# Side-chain recognition between a minibinder and a HIT domain-containing protein

The target is a bacterial HIT domain-containing protein.

Target sequence: MTSATCYACRLTAGDDPLPGGRIWATDHWVVEHCTGPLGVGALIVKPFRHCLYLGDLTPDEAQELGPLLQHVSQTVQELTQADQVYACLWSHGNWQPVHIHFVVQPVHNEMQHTYPKQGPALQTAMFQDRIFPDADAVEAFCREARQRLALNP

Starting minibinder sequence: GRKLRPFFYFPPNDSDDFPIVIWAEIPLPEEDADNITEEQAEELARKVAEEKRPPGLTLESLDVQFKD

The predicted pose of the binder on its target:
């Protein structure tokens, strides 16, 4: 996938809208809400650069990632009171490499009553069920996440 | 002004792959905002979905949310 057709790049450039807008950015990474049907509080952590492989991160990009994922995961856990927070990189679509992104997803134990699955199987079931988050709820979450991340950079 | 805020669902070619979901905001002209039908809103959203469509994928479904 080239940068010209990349949805992640269009979102980063401000060419396409984001529900709730950009949440956070470092020198090399962007945090925003996931558009997929993974519930309110599922966040994306992706590099600014159109990068197709985790192994192609520059040293500066790689150095920022650990602390950023830790802070984003903690923020999601605190704001959602999730029982677990997944951090997954499945950046392979239609058998092509895509702009890499981590999905930081809150998981509540009560989800087992709707989806008696966990891990990748839970994510697949949620995508197939197609219950998209309420965009107003996403906006409210993004405001809170933005404030929380700014206090504990 | 009133807006449409659709989620566009573009399914995988492989059933085990994740779909691409694109979100959009579509402002409505003032003369149409209070009178637009669900069918008209969906038709407008589908035109935007075609502009946004990832290469090689087809729109399967959409979820149109309104914002006043």

All structures and binding effects described here are computed predictions, not measurements.

## The binder's strands and flanking loops

Relative to the starting design, the candidate A24→F is predicted to bind far worse. Binder A24 lies in a loop just after strand 2 and only grazes target P17. With phenylalanine there, no reliable bound arrangement emerges, perhaps because the ring needs more room than this edge of the interface offers. The starting sequence remains the working design.

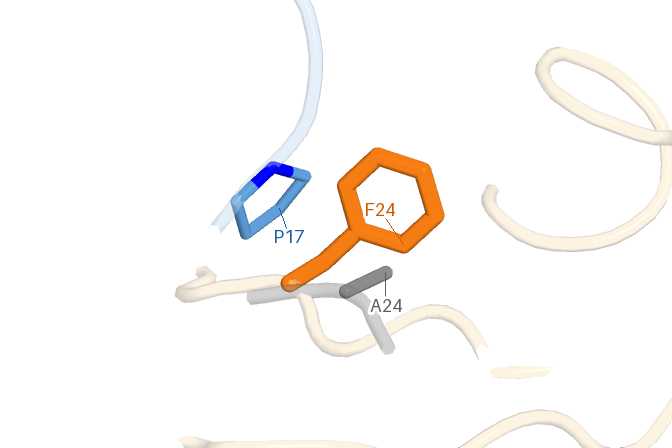
Binder mutation A24→F beside target P17, with the old side chain in gray, the new one in orange and target residues in blue. Throughout, dashed lines are the polar contacts of just the one model drawn; the text follows the consensus of the predictions, so the two can differ.

The predicted effect of K67→H on binding is strongly negative. Binder K67, on strand 3, forms a salt bridge with target D136, whereas the candidate cannot be placed on the target with confidence. Histidine is shorter than lysine and mostly uncharged at neutral pH, so it probably cannot sustain the pairing. The lysine stays.

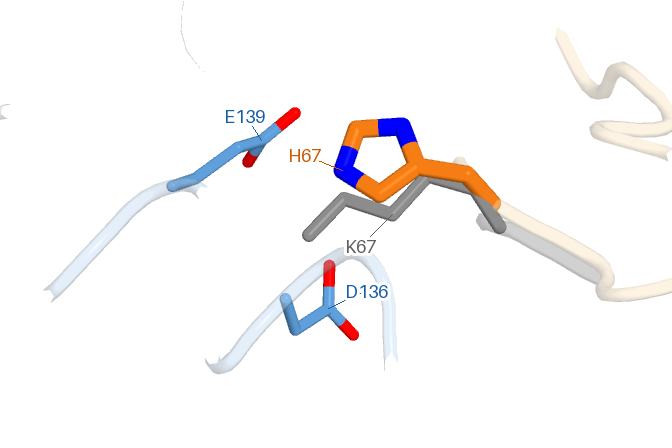
Binder mutation K67→H with target D136 and E139.

Y9→W/F18→H/I22→F is flagged for a large predicted loss of affinity and is set aside. In the working design, Y9 on strand 1 hydrogen-bonds to target R130 and the F127 backbone, and lies against R130 and F132. Binder loop residue F18 meets target W90, Q123 and F127, while binder I22 on strand 2 rests on target Y7. The candidate yields no dependable complex, and the damage cannot be assigned to any one mutation.

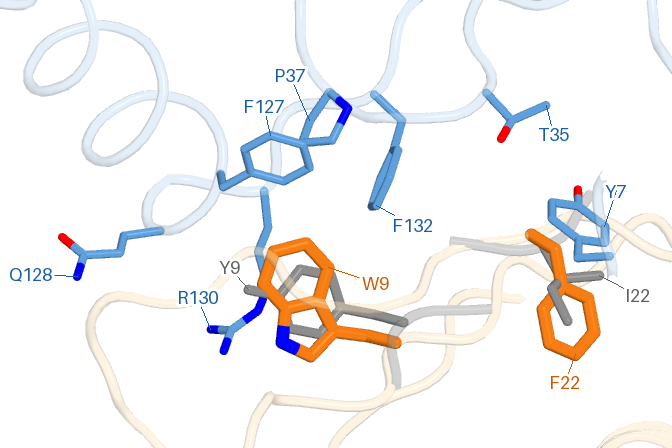
Binder mutations Y9→W/I22→F with target residues including Y7, F127, R130 and F132.

According to the structural model, Y9→F/F18→I/I22→V sharply decreases binding. The changes look conservative, but binder position 9 loses the hydroxyl available to target F127 and R130, position 18 loses its ring beside target W90, and position 22 shortens next to target Y7. These losses may add up, although the candidate's placement is too uncertain to show how. None is kept.

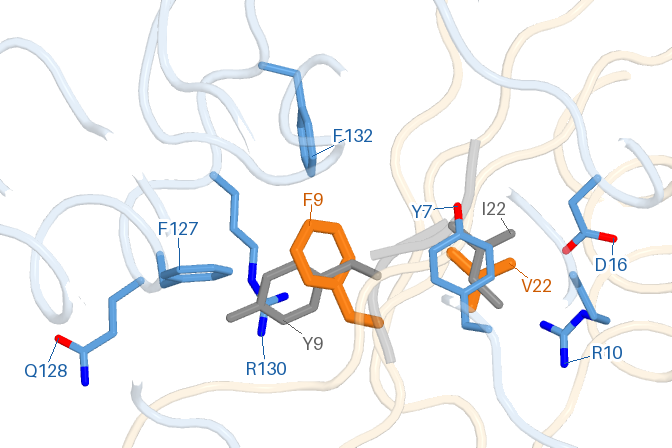
Binder mutations Y9→F/I22→V with target residues including Y7, R10, F127, R130 and F132.

## The target's acidic patch and the surface around W90

R5→F, compared with the working design, produces much looser predicted binding. Binder R5 reaches from strand 1 to form salt bridges with target D136 and E139, and no convincing complex remains once it is replaced. A neutral ring cannot balance those carboxylates, which is the likely reason. Arginine is retained.

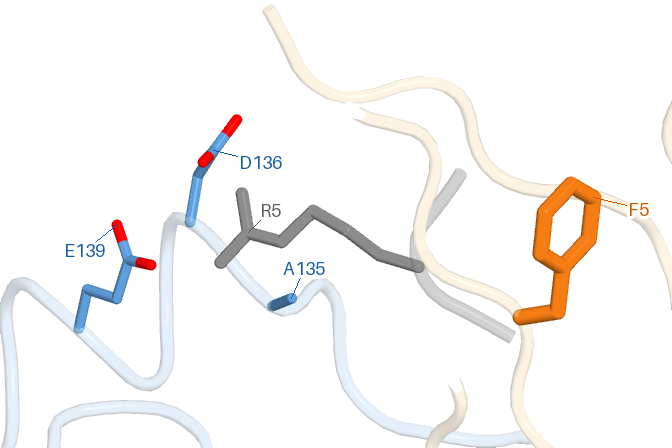
Binder mutation R5→F, laid onto the earlier design's pose, with target A135, D136 and E139.

The S15→D candidate is expected to bind worse and is dropped. Neither serine nor aspartate at this binder loop position makes lasting contact with the target, yet the salt bridge from binder K67 to target D136 disappears. The local contacts do not explain this indirect effect.

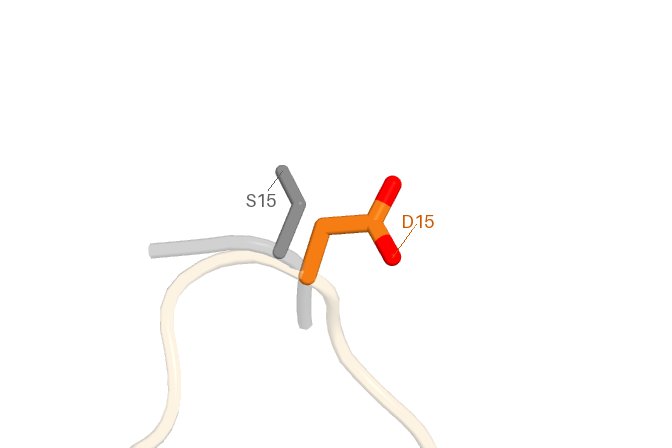
Binder mutation S15→D, with no target residue close enough to be drawn.

Relative to the working design, F18→K is predicted to bind far worse. It puts a charge where the binder's phenyl ring lay against target W90, Q123 and F127, and the candidate has no well-defined position on the target. Stripping water from lysine is costly, and this largely aromatic surface probably offers little in return. The working design stands.

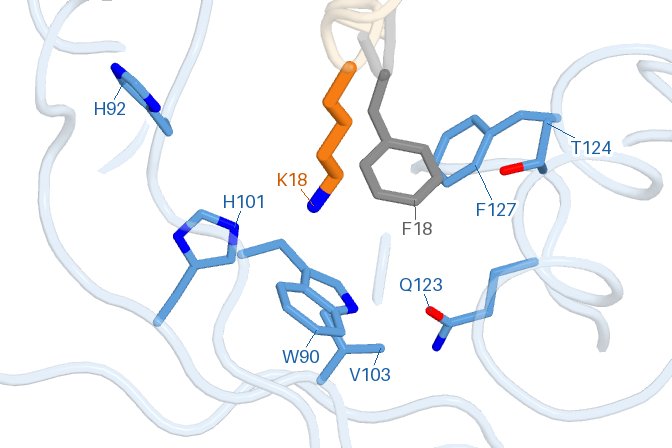
Binder mutation F18→K with target residues including W90, H92, Q123 and F127.

The modelled effect of R5→Q/F7→L/F18→P is strongly negative, so it is not adopted. Glutamine removes the charge facing target D136 and E139. Leucine replaces the strand 1 ring that covers target T35, F132 and P133, and proline constrains the binder loop while offering less surface to target W90. Any of these could explain why no trustworthy complex is obtained.

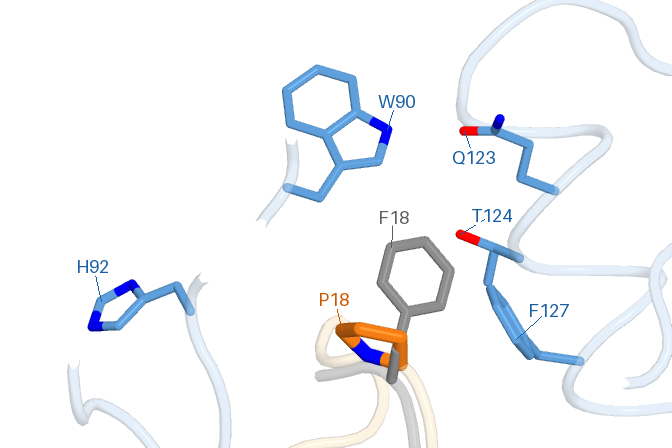
Binder mutation F18→P with target W90, H92, Q123, T124 and F127.

## Around target F132 and P133

F7→Y is flagged for a predicted gain in affinity and becomes the working design. The binder's ring still lies against target T35, F132 and P133, and the residue now also hydrogen-bonds to the P133 backbone. Elsewhere, target R130 trades its hydrogen bond with binder Y9 for one with binder S61. The benefit plausibly comes from adding a hydroxyl that finds a partner without sacrificing the aromatic fit.

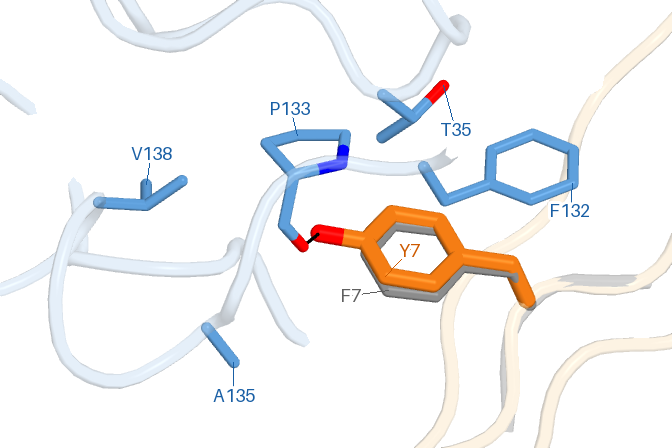
Binder mutation F7→Y with target T35, F132, P133, A135 and V138.

According to the model, V21→Q/K52→N/Q65→L greatly decreases binding. Binder V21 ties strand 2 to target T35 through a backbone hydrogen bond and nestles against T35, G36 and F132. Binder K52, on helix 1, pairs with target D16, and binder Q65, on strand 3, hydrogen-bonds to the backbone of target P133 and A135. The mutations respectively add polarity, remove a charge and remove an amide, so each is a possible cause. The candidate has no credible bound structure and is discarded.

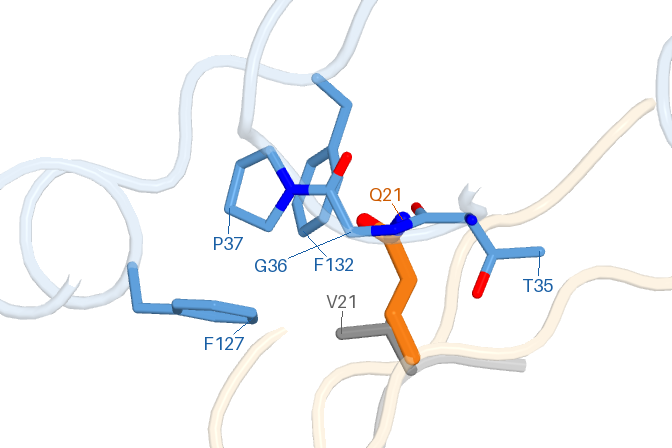
Binder mutation V21→Q, laid onto the earlier design's pose, with target T35, G36, P37, F127 and F132.

R5→Y, compared with the working design, gives much looser computed binding. Binder R5 touches target A135 and bridges to D136 and E139, whereas tyrosine finds no stable partner. Binder Y9, W23 and E25 gain contacts with target F127, T35 and P17 respectively, and binder E25 no longer sits near the like charge of target E139. These gains apparently cannot make up for the salt bridges, and arginine again stays.

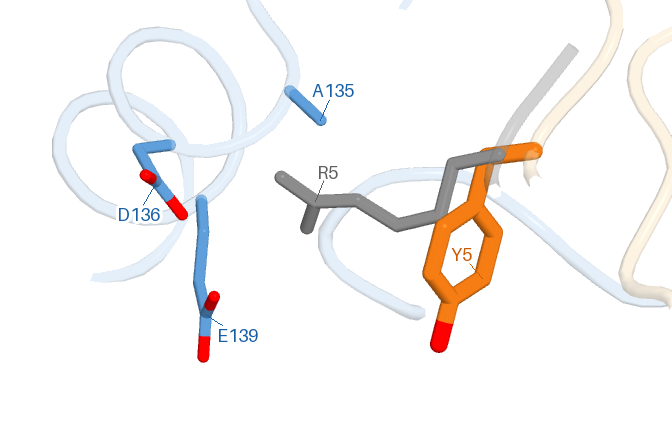
Binder mutation R5→Y with target A135, D136 and E139.

The R5→E/E60→L/Q65→G candidate is expected to bind far worse and is not carried forward. Binder position 5 now brings a negative charge to acidic target D136 and E139. On strand 3, leucine cannot reproduce the salt bridge from binder E60 to target R130, and glycine has no side chain to reach the backbone of target P133 and A135. The bound geometry is unresolved, so these likely penalties cannot be separated.

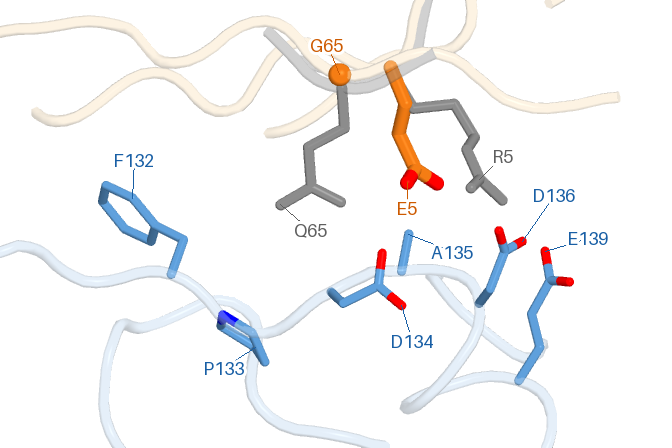
Binder mutations R5→E/Q65→G, laid onto the earlier design's pose, with target residues including P133, A135, D136 and E139.

Relative to the working design, Y7→H/Y9→W/D17→E is predicted to bind far worse. Binder H7 keeps contact only with target F132. Binder W9 spreads over target P37, F127, R130 and F132 but lacks the hydrogen bond to F127. Binder loop residue 17, previously skimming target N94 and W95, now meets T124. Binder F18 also leaves target W90, and binder Q65 loses its bond to target P133. The new contacts seem a poor exchange, and the mutations are dropped.

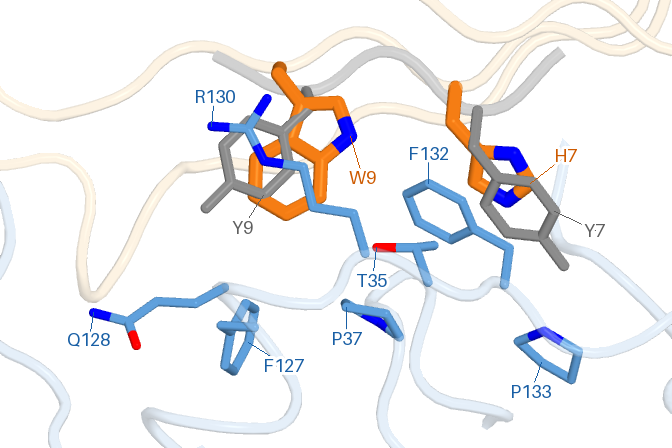
Binder mutations Y7→H/Y9→W with target residues including T35, P37, F127, F132 and P133.

The computed effect of Y7→V/Y9→V/P19→Y is strongly negative. Both valines reach only target F132, while the new tyrosine in the binder loop lies against target P37, F127 and R130 and takes over the hydrogen bond to the F127 backbone. Binder W23 exchanges target P17 and L18 for T35 and P133, and binder V21 loses its backbone bond to target T35. This suggests that strand 2 shifts into a less favorable fit. The working design is unchanged.

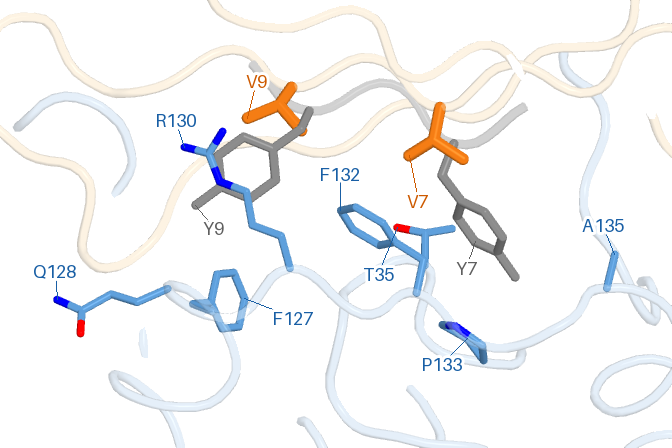
Binder mutations Y7→V/Y9→V with target residues including T35, F127, R130, F132 and P133.

## Binder strand 2 and its neighbors

V21→N/S61→W/Q65→I is flagged for a large predicted loss of affinity and is set aside. Asparagine brings a polar group to the spot where binder V21 meets target T35, G36 and F132. On strand 3, tryptophan replaces the small serine bonded to target R130, and isoleucine removes the amide near the backbone of target P133 and A135. With no reliable complex to inspect, their separate effects are unknown.

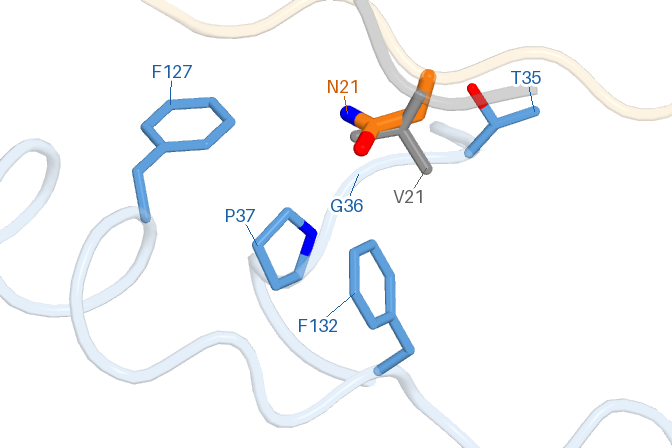
Binder mutation V21→N with target T35, G36, P37, F127 and F132.

In the structural model, R5→L/V21→I/W23→L greatly decreases binding. Binder W23 makes a backbone hydrogen bond to target Y7 and lies along target P17, L18 and P19, a surface that leucine may cover less well. Isoleucine adds bulk near target T35. However, losing the arginine that pairs with target D136 and E139 could be sufficient, given the single mutations at binder position 5. The candidate finds no settled placement and is not kept.

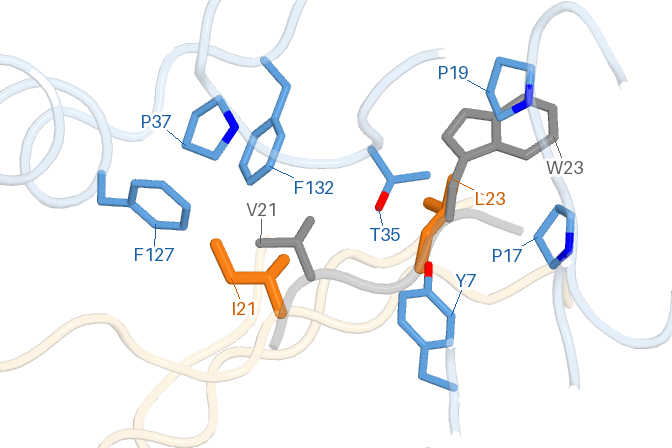
Binder mutations V21→I/W23→L with target residues including Y7, P17, P19, T35 and F132.

W23→Y/E30→P/D63→S, compared with the working design, produces roughly equivalent predicted binding. Binder Y23 preserves the backbone bond to target Y7 and the contacts with target P17, L18 and P19. Binder S63 touches target F132 from strand 3 as aspartate did, and binder loop position 30 has no lasting target contact in either form. Binder E25 gains contact with target P17, while binder Y7 and E60 lose close packing with target P133 and R130 respectively. A smaller ring at position 23 appears tolerable, but the working design stays as it is.

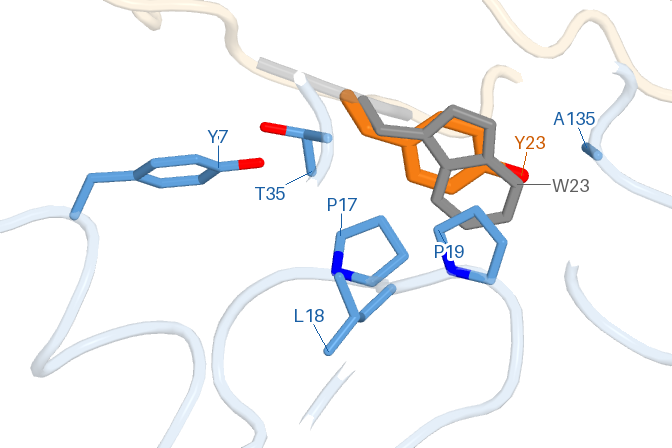
Binder mutation W23→Y with target Y7, P17, L18, P19, T35 and A135.

The F18→L/P19→G/W23→F candidate is expected to bind far better and becomes the working design. Binder L18 still meets target W90, Q123 and F127, while binder G19 only brushes target F127, on which proline had rested. Binder F23 keeps the backbone bond to target Y7 and the contacts with target P17, L18 and P19, and adds A135.

Elsewhere, binder N13 gains a backbone hydrogen bond to target N94, binder I20 reaches target Y7, and binder Y9 leans on target F127 instead of hydrogen-bonding to it. Binder R5 loses contact with target A135, and binder S61 loses its bond to target R130. Glycine may let the loop settle more closely, but no single mutation can be given the credit.

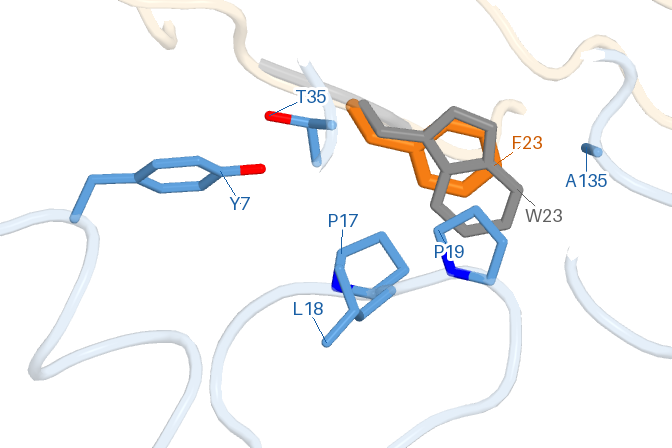
Binder mutation W23→F with target Y7, P17, L18, P19, T35 and A135.

## The interface as a whole

The best design overall carries F7→Y/F18→L/P19→G/W23→F. Its interface is modelled with confidence, and it is predicted to bind far better than the starting design.

Final sequence: GRKLRPYFYFPPNDSDDLGIVIFAEIPLPEEDADNITEEQAEELARKVAEEKRPPGLTLESLDVQFKD

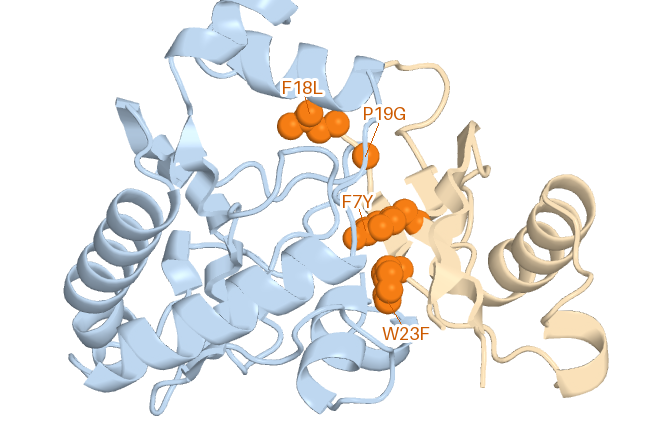
The whole final complex, with the target in pale blue, the binder in pale orange and the side chains that differ from the start as orange spheres.

The predictions favor a nonpolar center bordered by complementary charges. Binder R5 and K67 supply positive charge to target D136 and E139, and single mutations support the importance of both. Tyrosines at binder positions 7 and 9 cover the region around target F132, with position 7 also bonding to the target P133 backbone. Binder position 18 appears to suit a hydrophobic side chain against target W90 and F127, and position 23 an aromatic ring against target P17 to P19. Leucine and phenylalanine there, together with glycine at binder position 19, fare best.

The favored design also keeps the backbone bonds from strand 2 to target T35 and Y7, nonpolar binder V21 and I22, and the polar pairings of binder K52, E60 and Q65, although these residues, like binder Y9, are varied only in combinations. The predictions argue against removing the positive charge at binder position 5 or 67, placing lysine at 18, adding a bulky ring at 24 or introducing aspartate at 15.